The starting design was an antibody Fv set against an OmpA family protein from Shewanella, where it covered a largely helical surface and an adjoining loop.

Target sequence: MKSLAAFLLLLSANAMAQCDNANHVFDIPYAKNSSYFAGQYAKQLDSFSQTSASDQGYLLLEFKVDPSQLSTEAQQYNKWLAERRIDRVKSYLNKAEYPAPVITRILTASTNVDRSVSLTWCPNEPEAVTMQVASKDE

Starting design: VH: QVQLVQSGAEVKKPGASVKVSCKAFGYTFTRYIMHWVRQAPGQGLEWVGWIIPVLGDTNYAQKFQGRVTMTRDTSISTAYMELSRLRSDDTAVYYCARSEYKTNALDIWGQGTMVTVSS VL: DIQMTQSPSSVSASVGDRVTIACRASESVFNELNWYQQRPGKAPQLLIYAADNLESGVPSRFSGSGSGTDFTLTINSLQPEDFATYYCQQIYEDPYTFGGGTKLEIK

Co-folded model of the target and the binder:
Amino acid sequence: MKSLAAFLLLLSANAMAQCDNANHVFDIPYAKNSSYFAGQYAKQLDSFSQTSASDQGYLLLEFKVDPSQLSTEAQQYNKWLAERRIDRVKSYLNKAEYPAPVITRILTASTNVDRSVSLTWCPNEPEAVTMQVASKDE
Amino acid sequence: QVQLVQSGAEVKKPGASVKVSCKAFGYTFTRYIMHWVRQAPGQGLEWVGWIIPVLGDTNYAQKFQGRVTMTRDTSISTAYMELSRLRSDDTAVYYCARSEYKTNALDIWGQGTMVTVSS
Amino acid sequence: DIQMTQSPSSVSASVGDRVTIACRASESVFNELNWYQQRPGKAPQLLIYAADNLESGVPSRFSGSGSGTDFTLTINSLQPEDFATYYCQQIYEDPYTFGGGTKLEIK
Repeated sequence: MKSLAAFLLLLSANAMAQCDNANHVFDIPYAKNSSYFAGQYAKQLDSFSQTSASDQGYLLLEFKVDPSQLSTEAQQYNKWLAERRIDRVKSYLNKAEYPAPVITRILTASTNVDRSVSLTWCPNEPEAVTMQVASKDE
Repeated sequence: QVQLVQSGAEVKKPGASVKVSCKAFGYTFTRYIMHWVRQAPGQGLEWVGWIIPVLGDTNYAQKFQGRVTMTRDTSISTAYMELSRLRSDDTAVYYCARSEYKTNALDIWGQGTMVTVSS
Repeated sequence: DIQMTQSPSSVSASVGDRVTIACRASESVFNELNWYQQRPGKAPQLLIYAADNLESGVPSRFSGSGSGTDFTLTINSLQPEDFATYYCQQIYEDPYTFGGGTKLEIK
């Protein structure tokens, strides 16, 4: 018996920058073992970069991996490939002069892993806006 | 010491197949990607494909699709490239070369294997 | 496929010269470009990775520059051992294509 109840506390720290009211934008799919995304998604990134607000939120790029049933070496490869896929999207946004902060995340998932970089807009509400909403009884 | 040691030169007739081996020494075989690159006499380097040793998955240049098969045996740290239906223009030195994740560059090359296809 | 075009295809130079070799990609490869040196009868050797990073043990007279589609290898103060063929390779998207090579010959 292993009394391993001790350390869930470490997971709760620093999650203060939550993605409240997450707005899914689109997904960029990848073929198996590839980090190249098709030109149609480059066009979507170009269009998206021209229409996004920059000063009241951030763009979240996420990729799901399933590390279960994998050797350490296979996990290392999959992590490298996930980082490469995300970094290619981030680099393209930088080249297109996308104005908002871009945050990247690799998520552990056990199902529905579809080899896509997910783009999500995460608004950050200013404290002044929160106070105005409260005064309107909403 | 880190090195890649390839099998010896081969002479083949058109229509035959050849299988070149590449044995890795001095590093963890499954932590790197293995590439195959060829060079016809007096010509430049041509990428043939790669194998991901930890998975066994492969990717081939379109030119070789259907004629090349890359495999590996992780228990002996060895990669293989087999090329079938050989033609005289397949005469080349065939190199294996590994890539490191951080640099993604071919930092260690085998000595090359000359494959001669003649009638 | 991303096509890699090197120029010139050959160049004659003297010891002590400065030599510049160009490599052009048919579409952006960002900084994912490597340079290799191949001496006659030998396997290629990595010189530069990620456009401008010297591989360990490579003399400082070698330098790389560029990003996107246009890249340059420069050799300052050419030495006798630098007479070889040089290849660029993009590693952005498979197939990981090489340039056609530039043969550097002694004048």

Residues are numbered sequentially along each chain. Heavy-chain T30, I33, I52, V54, L55 and Y101 lay against the target surface around E73, Y77 and W80, while heavy-chain D57 reached target K32 and N33. Light-chain E32 paired with target R84 and R88, and light-chain F30, I91, Y92 and E93 completed the interface. All structures and shifts in binding described here were computed, not measured. Each variant was compared with its parent, the best design at that point.

## Step 1: light-chain 32 and 93

With light-chain E to W at both positions 32 and 93, predicted binding was far weaker. E32 had formed salt bridges with target R84 and R88, and E93 had rested on target Y36. The variant could not be placed reliably. Losing the charge pairing is a plausible cause, although the two changes were not separated.

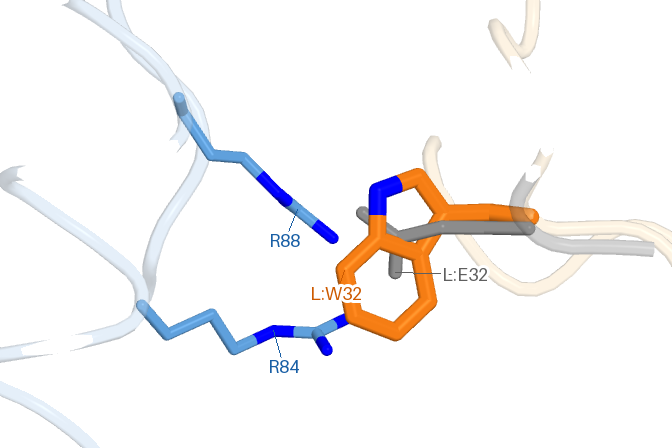
Light-chain E to W at position 32, overlaid on the parent's pose near target R84 and R88, with the old side chain gray, the new one orange and target residues blue. These views use one predicted model apiece and draw its polar contacts as dashes; the description keeps to bonds found in a majority of the models.

## Step 2: heavy-chain 50 and 57

Heavy-chain W to H at position 50 and D to Q at position 57 were predicted to destabilize the complex severely. W50 had only grazed target N33 and W80, whereas D57 had made a salt bridge with target K32 and a hydrogen bond to N33. No dependable pose emerged, but neutral glutamine could not have kept that salt bridge.

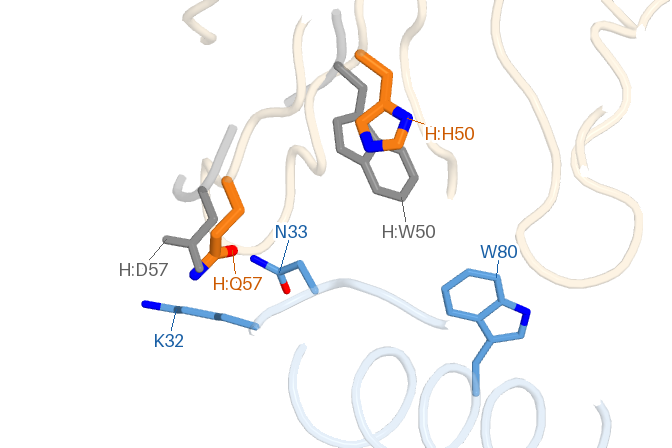
Heavy-chain W to H at position 50 and D to Q at position 57, with target K32, N33 and W80.

## Step 3: heavy-chain 104

Heavy-chain N to Y at position 104 left predicted binding about the same. The asparagine had brushed target W80 and R84. The tyrosine packed against R84, which also gained a backbone hydrogen bond from heavy-chain K102. These contacts brought no evident benefit, and the parent was retained.

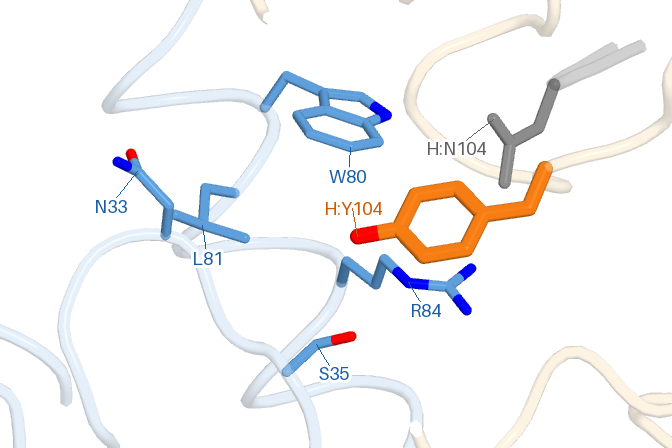
Heavy-chain N to Y at position 104, with target W80, L81 and R84.

## Step 4: light-chain 30 and 92

The modelled interface deteriorated with light-chain F to L at position 30 and Y to G at position 92. 

F30 had covered target S91, Y92 and K95, of which leucine kept only S91. Glycine gave up the tyrosine's packing against target Y36 and R88 and its backbone hydrogen bond to R88. Heavy-chain I52 also lost contact with target N33. Either missing ring could have contributed.

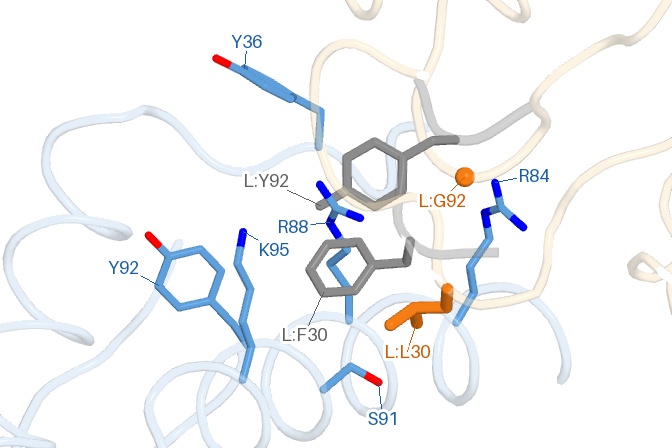
Light-chain F to L at position 30 and Y to G at position 92, with target Y36, R88, S91, Y92 and K95.

## Step 5: heavy-chain 52

Heavy-chain I to D at position 52 was expected to give a much weaker binder. The isoleucine had sat against target N33 and Y77, and the variant's placement was uncertain. Burying a carboxylate beside an aromatic ring would probably be costly.

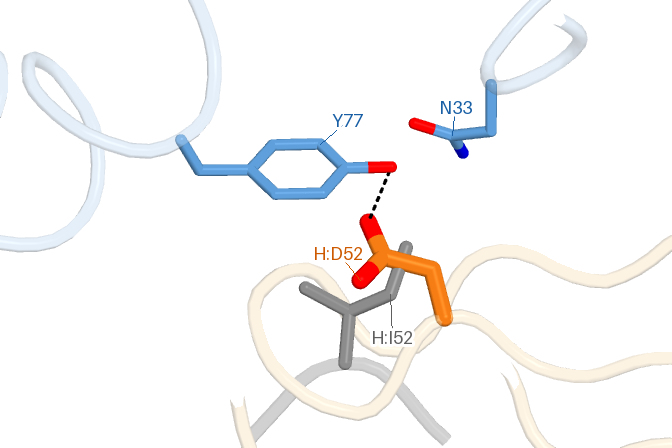
Heavy-chain I to D at position 52, with target N33 and Y77.

## Step 6: heavy-chain 52 again

After heavy-chain I to W at position 52, predicted binding was weaker. Tryptophan kept target Y77 but lost N33. Heavy-chain W50 and L55 gained packing with target N33 and A74, respectively, while heavy-chain I33 lost target W80 and light-chain F30 lost target Y92. The bulky ring may have shifted the whole fit.

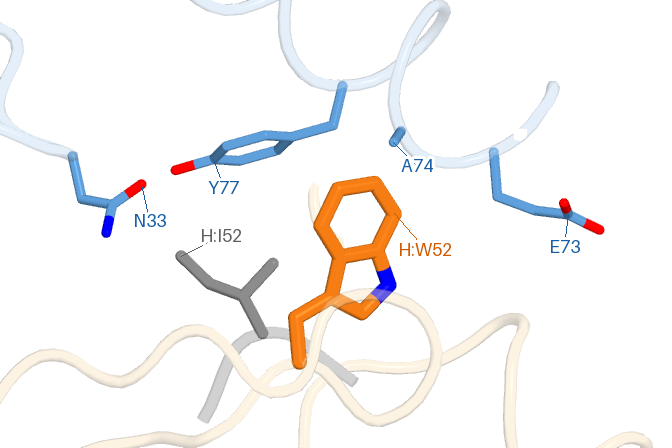
Heavy-chain I to W at position 52, with target N33, A74 and Y77.

## Step 7: heavy-chain 57

Heavy-chain D to G at position 57 was predicted to destabilize the complex greatly. It removed the side chain that had bonded to target K32 and N33, and no reliable pose remained. Consistent with step 2, this suggested that the carboxylate anchored the target loop.

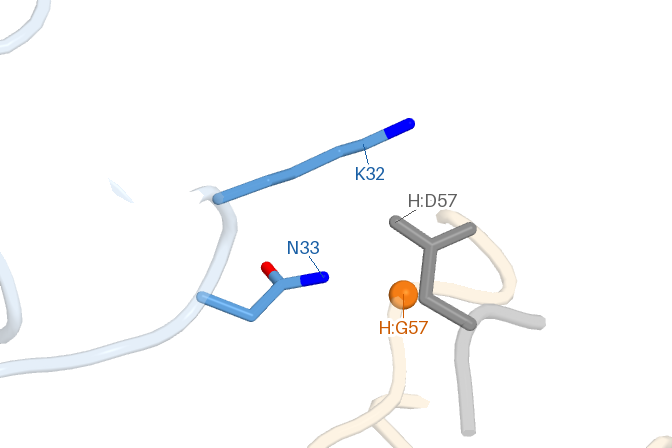
Heavy-chain D to G at position 57, with target K32 and N33.

## Step 8: light-chain 92

With light-chain Y to R at position 92, the variant was expected to be a weaker binder. Its pose was unresolved. The tyrosine had lain against target Y36 and R88, so arginine probably sacrificed ring packing while bringing like charges together.

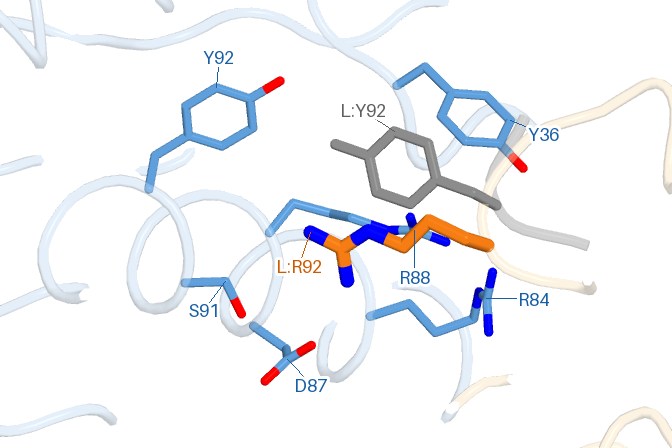
Light-chain Y to R at position 92, with target Y36, R84 and R88.

## Step 9: light-chain 32 and 96

Light-chain E to R at position 32 and Y to R at position 96 made predicted binding far weaker. E32 had paired with target R84 and R88, and Y96 had just reached R84. The variant could not be positioned with confidence. Repulsion from the target arginines was a likely cause, but neither change was tested alone.

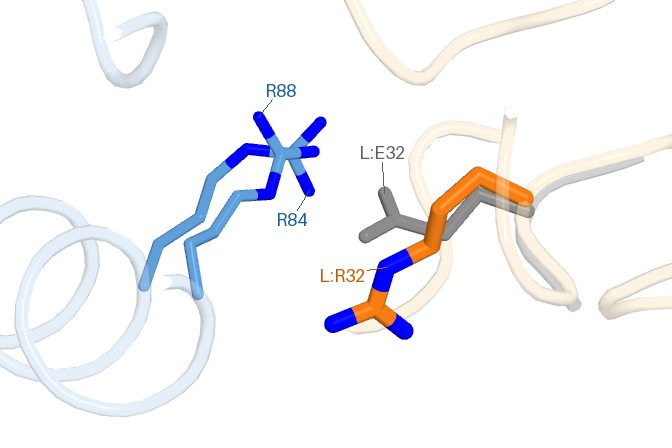
Light-chain E to R at position 32, overlaid on the parent's pose near target R84 and R88.

## Step 10: heavy-chain 33

Heavy-chain I to S at position 33 left predicted binding essentially unchanged. Isoleucine had packed against target W80, whereas serine made no lasting contact. That packing therefore seemed dispensable, though the change was not kept.

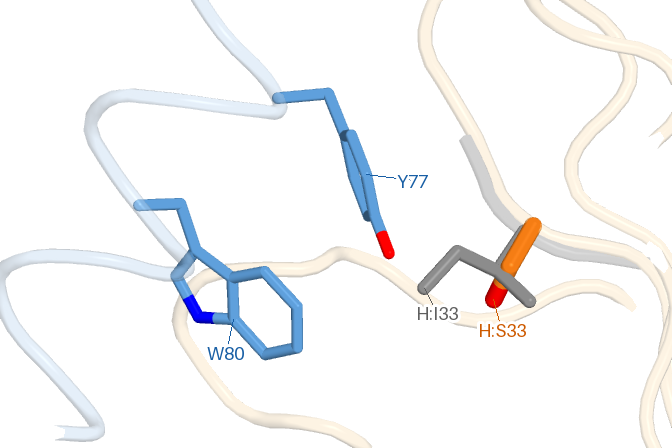
Heavy-chain I to S at position 33, with target Y77 and W80.

## Step 11: light-chain 29 and 92

With light-chain V to I at position 29 and Y to F at position 92, the modelled interface improved, and this variant became the parent. Neither residue at 29 touched the target steadily. F92 preserved the packing against target Y36 and R88 and the backbone hydrogen bond to R88, suggesting that the hydroxyl was unnecessary. These contacts did not explain the gain.

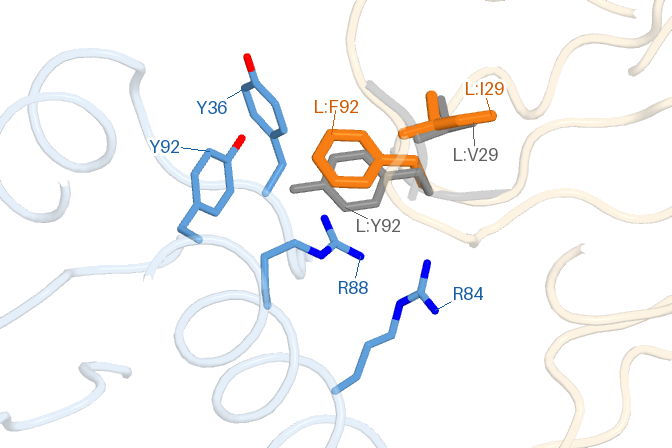
Light-chain V to I at position 29 and Y to F at position 92, with target Y36 and R88.

## Step 12: heavy-chain 33 and 101

Following heavy-chain I to P at position 33 and Y to F at position 101, the modelled interface deteriorated sharply. Proline lost the contact with target W80. F101 still lay against W80 but lacked the tyrosine's backbone hydrogen bond to it and its packing with target Y77. Heavy-chain R31 also lost a hydrogen bond to target Q76. Since serine had been tolerated at 33, loop distortion by proline or the missing hydroxyl at 101 may have been responsible.

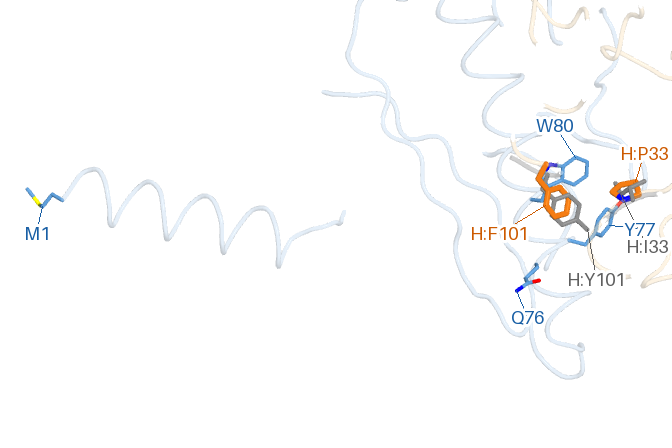
Heavy-chain I to P at position 33 and Y to F at position 101, with target Q76, Y77 and W80.

## Step 13: heavy-chain 31 and light-chain 91

Heavy-chain R to N at position 31 with light-chain I to D at position 91 was expected to yield a far weaker binder. R31 had hydrogen-bonded to target Q76, and I91 had made a backbone hydrogen bond to target R84. Without a trustworthy pose or separate variants, the loss could not be assigned to either change.

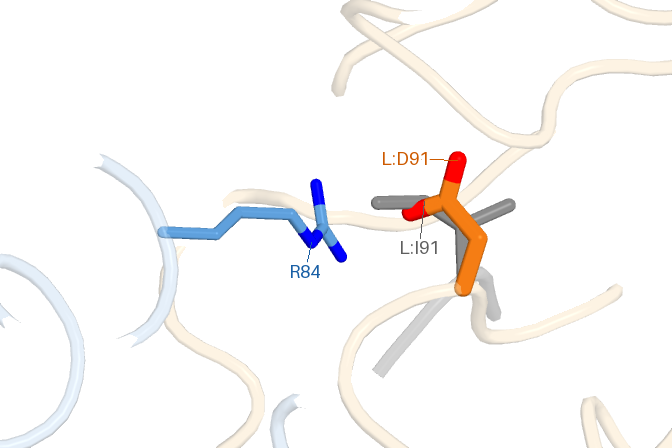
Light-chain I to D at position 91, with target R84.

## Step 14: light-chain 93

Light-chain E to R at position 93 gave stronger predicted binding and was carried forward. Both side chains rested on target Y36, and light-chain F92 gained packing with target Y92. Arginine may suit the Y36 ring through a cation–π interaction.

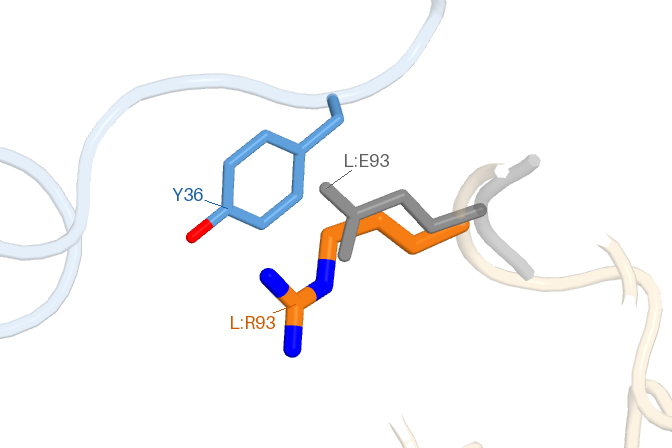
Light-chain E to R at position 93, with target Y36.

## Step 15: heavy-chain 99

Heavy-chain S to F at position 99 was predicted to stabilize the complex and was kept. Serine had made no consistent contact, whereas phenylalanine packed against target W80, probably filling unused space. Heavy-chain T30 and N104 gained hydrogen bonds to target E73 and W80, respectively, and heavy-chain W50 settled against target N33.

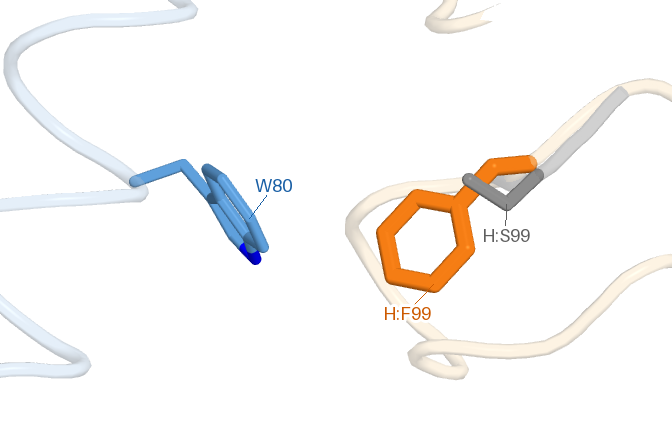
Heavy-chain S to F at position 99, with target W80.

## The resulting design

The best design came from step 15 and combined light-chain I29, F92 and R93 with heavy-chain F99. Its interface was modelled with confidence, and its predicted binding was far stronger than that of the starting design.

Final design: VH: QVQLVQSGAEVKKPGASVKVSCKAFGYTFTRYIMHWVRQAPGQGLEWVGWIIPVLGDTNYAQKFQGRVTMTRDTSISTAYMELSRLRSDDTAVYYCARFEYKTNALDIWGQGTMVTVSS VL: DIQMTQSPSSVSASVGDRVTIACRASESIFNELNWYQQRPGKAPQLLIYAADNLESGVPSRFSGSGSGTDFTLTINSLQPEDFATYYCQQIFRDPYTFGGGTKLEIK

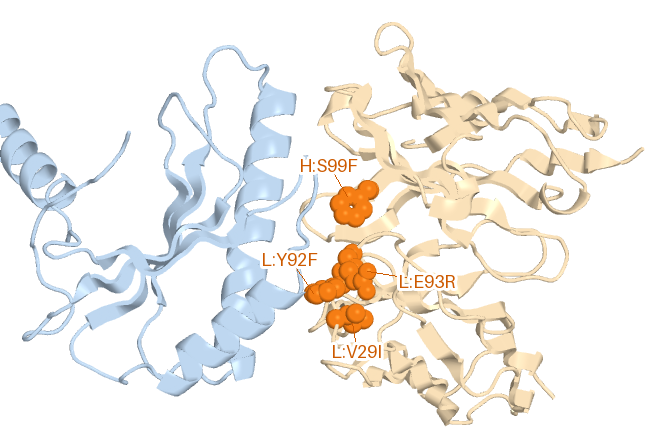
The final complex, with the target pale blue, the binder pale orange and side chains that differ from the start as orange spheres.

The predictions favored two acidic anchors: heavy-chain D57 facing target K32, and light-chain E32 facing target R84 and R88. They also favored aromatic packing, with heavy-chain F99 and Y101 at target W80, light-chain F92 at target Y36 and R88, and light-chain F30 near target Y92. Support for E32, Y101 and F30 came only from paired changes. A medium-sized hydrophobic residue suited heavy-chain 52, and arginine suited light-chain 93. The models argued against removing either acid, placing aspartate or tryptophan at heavy-chain 52, stripping the light-chain rings, or setting positive charge directly against the target arginines.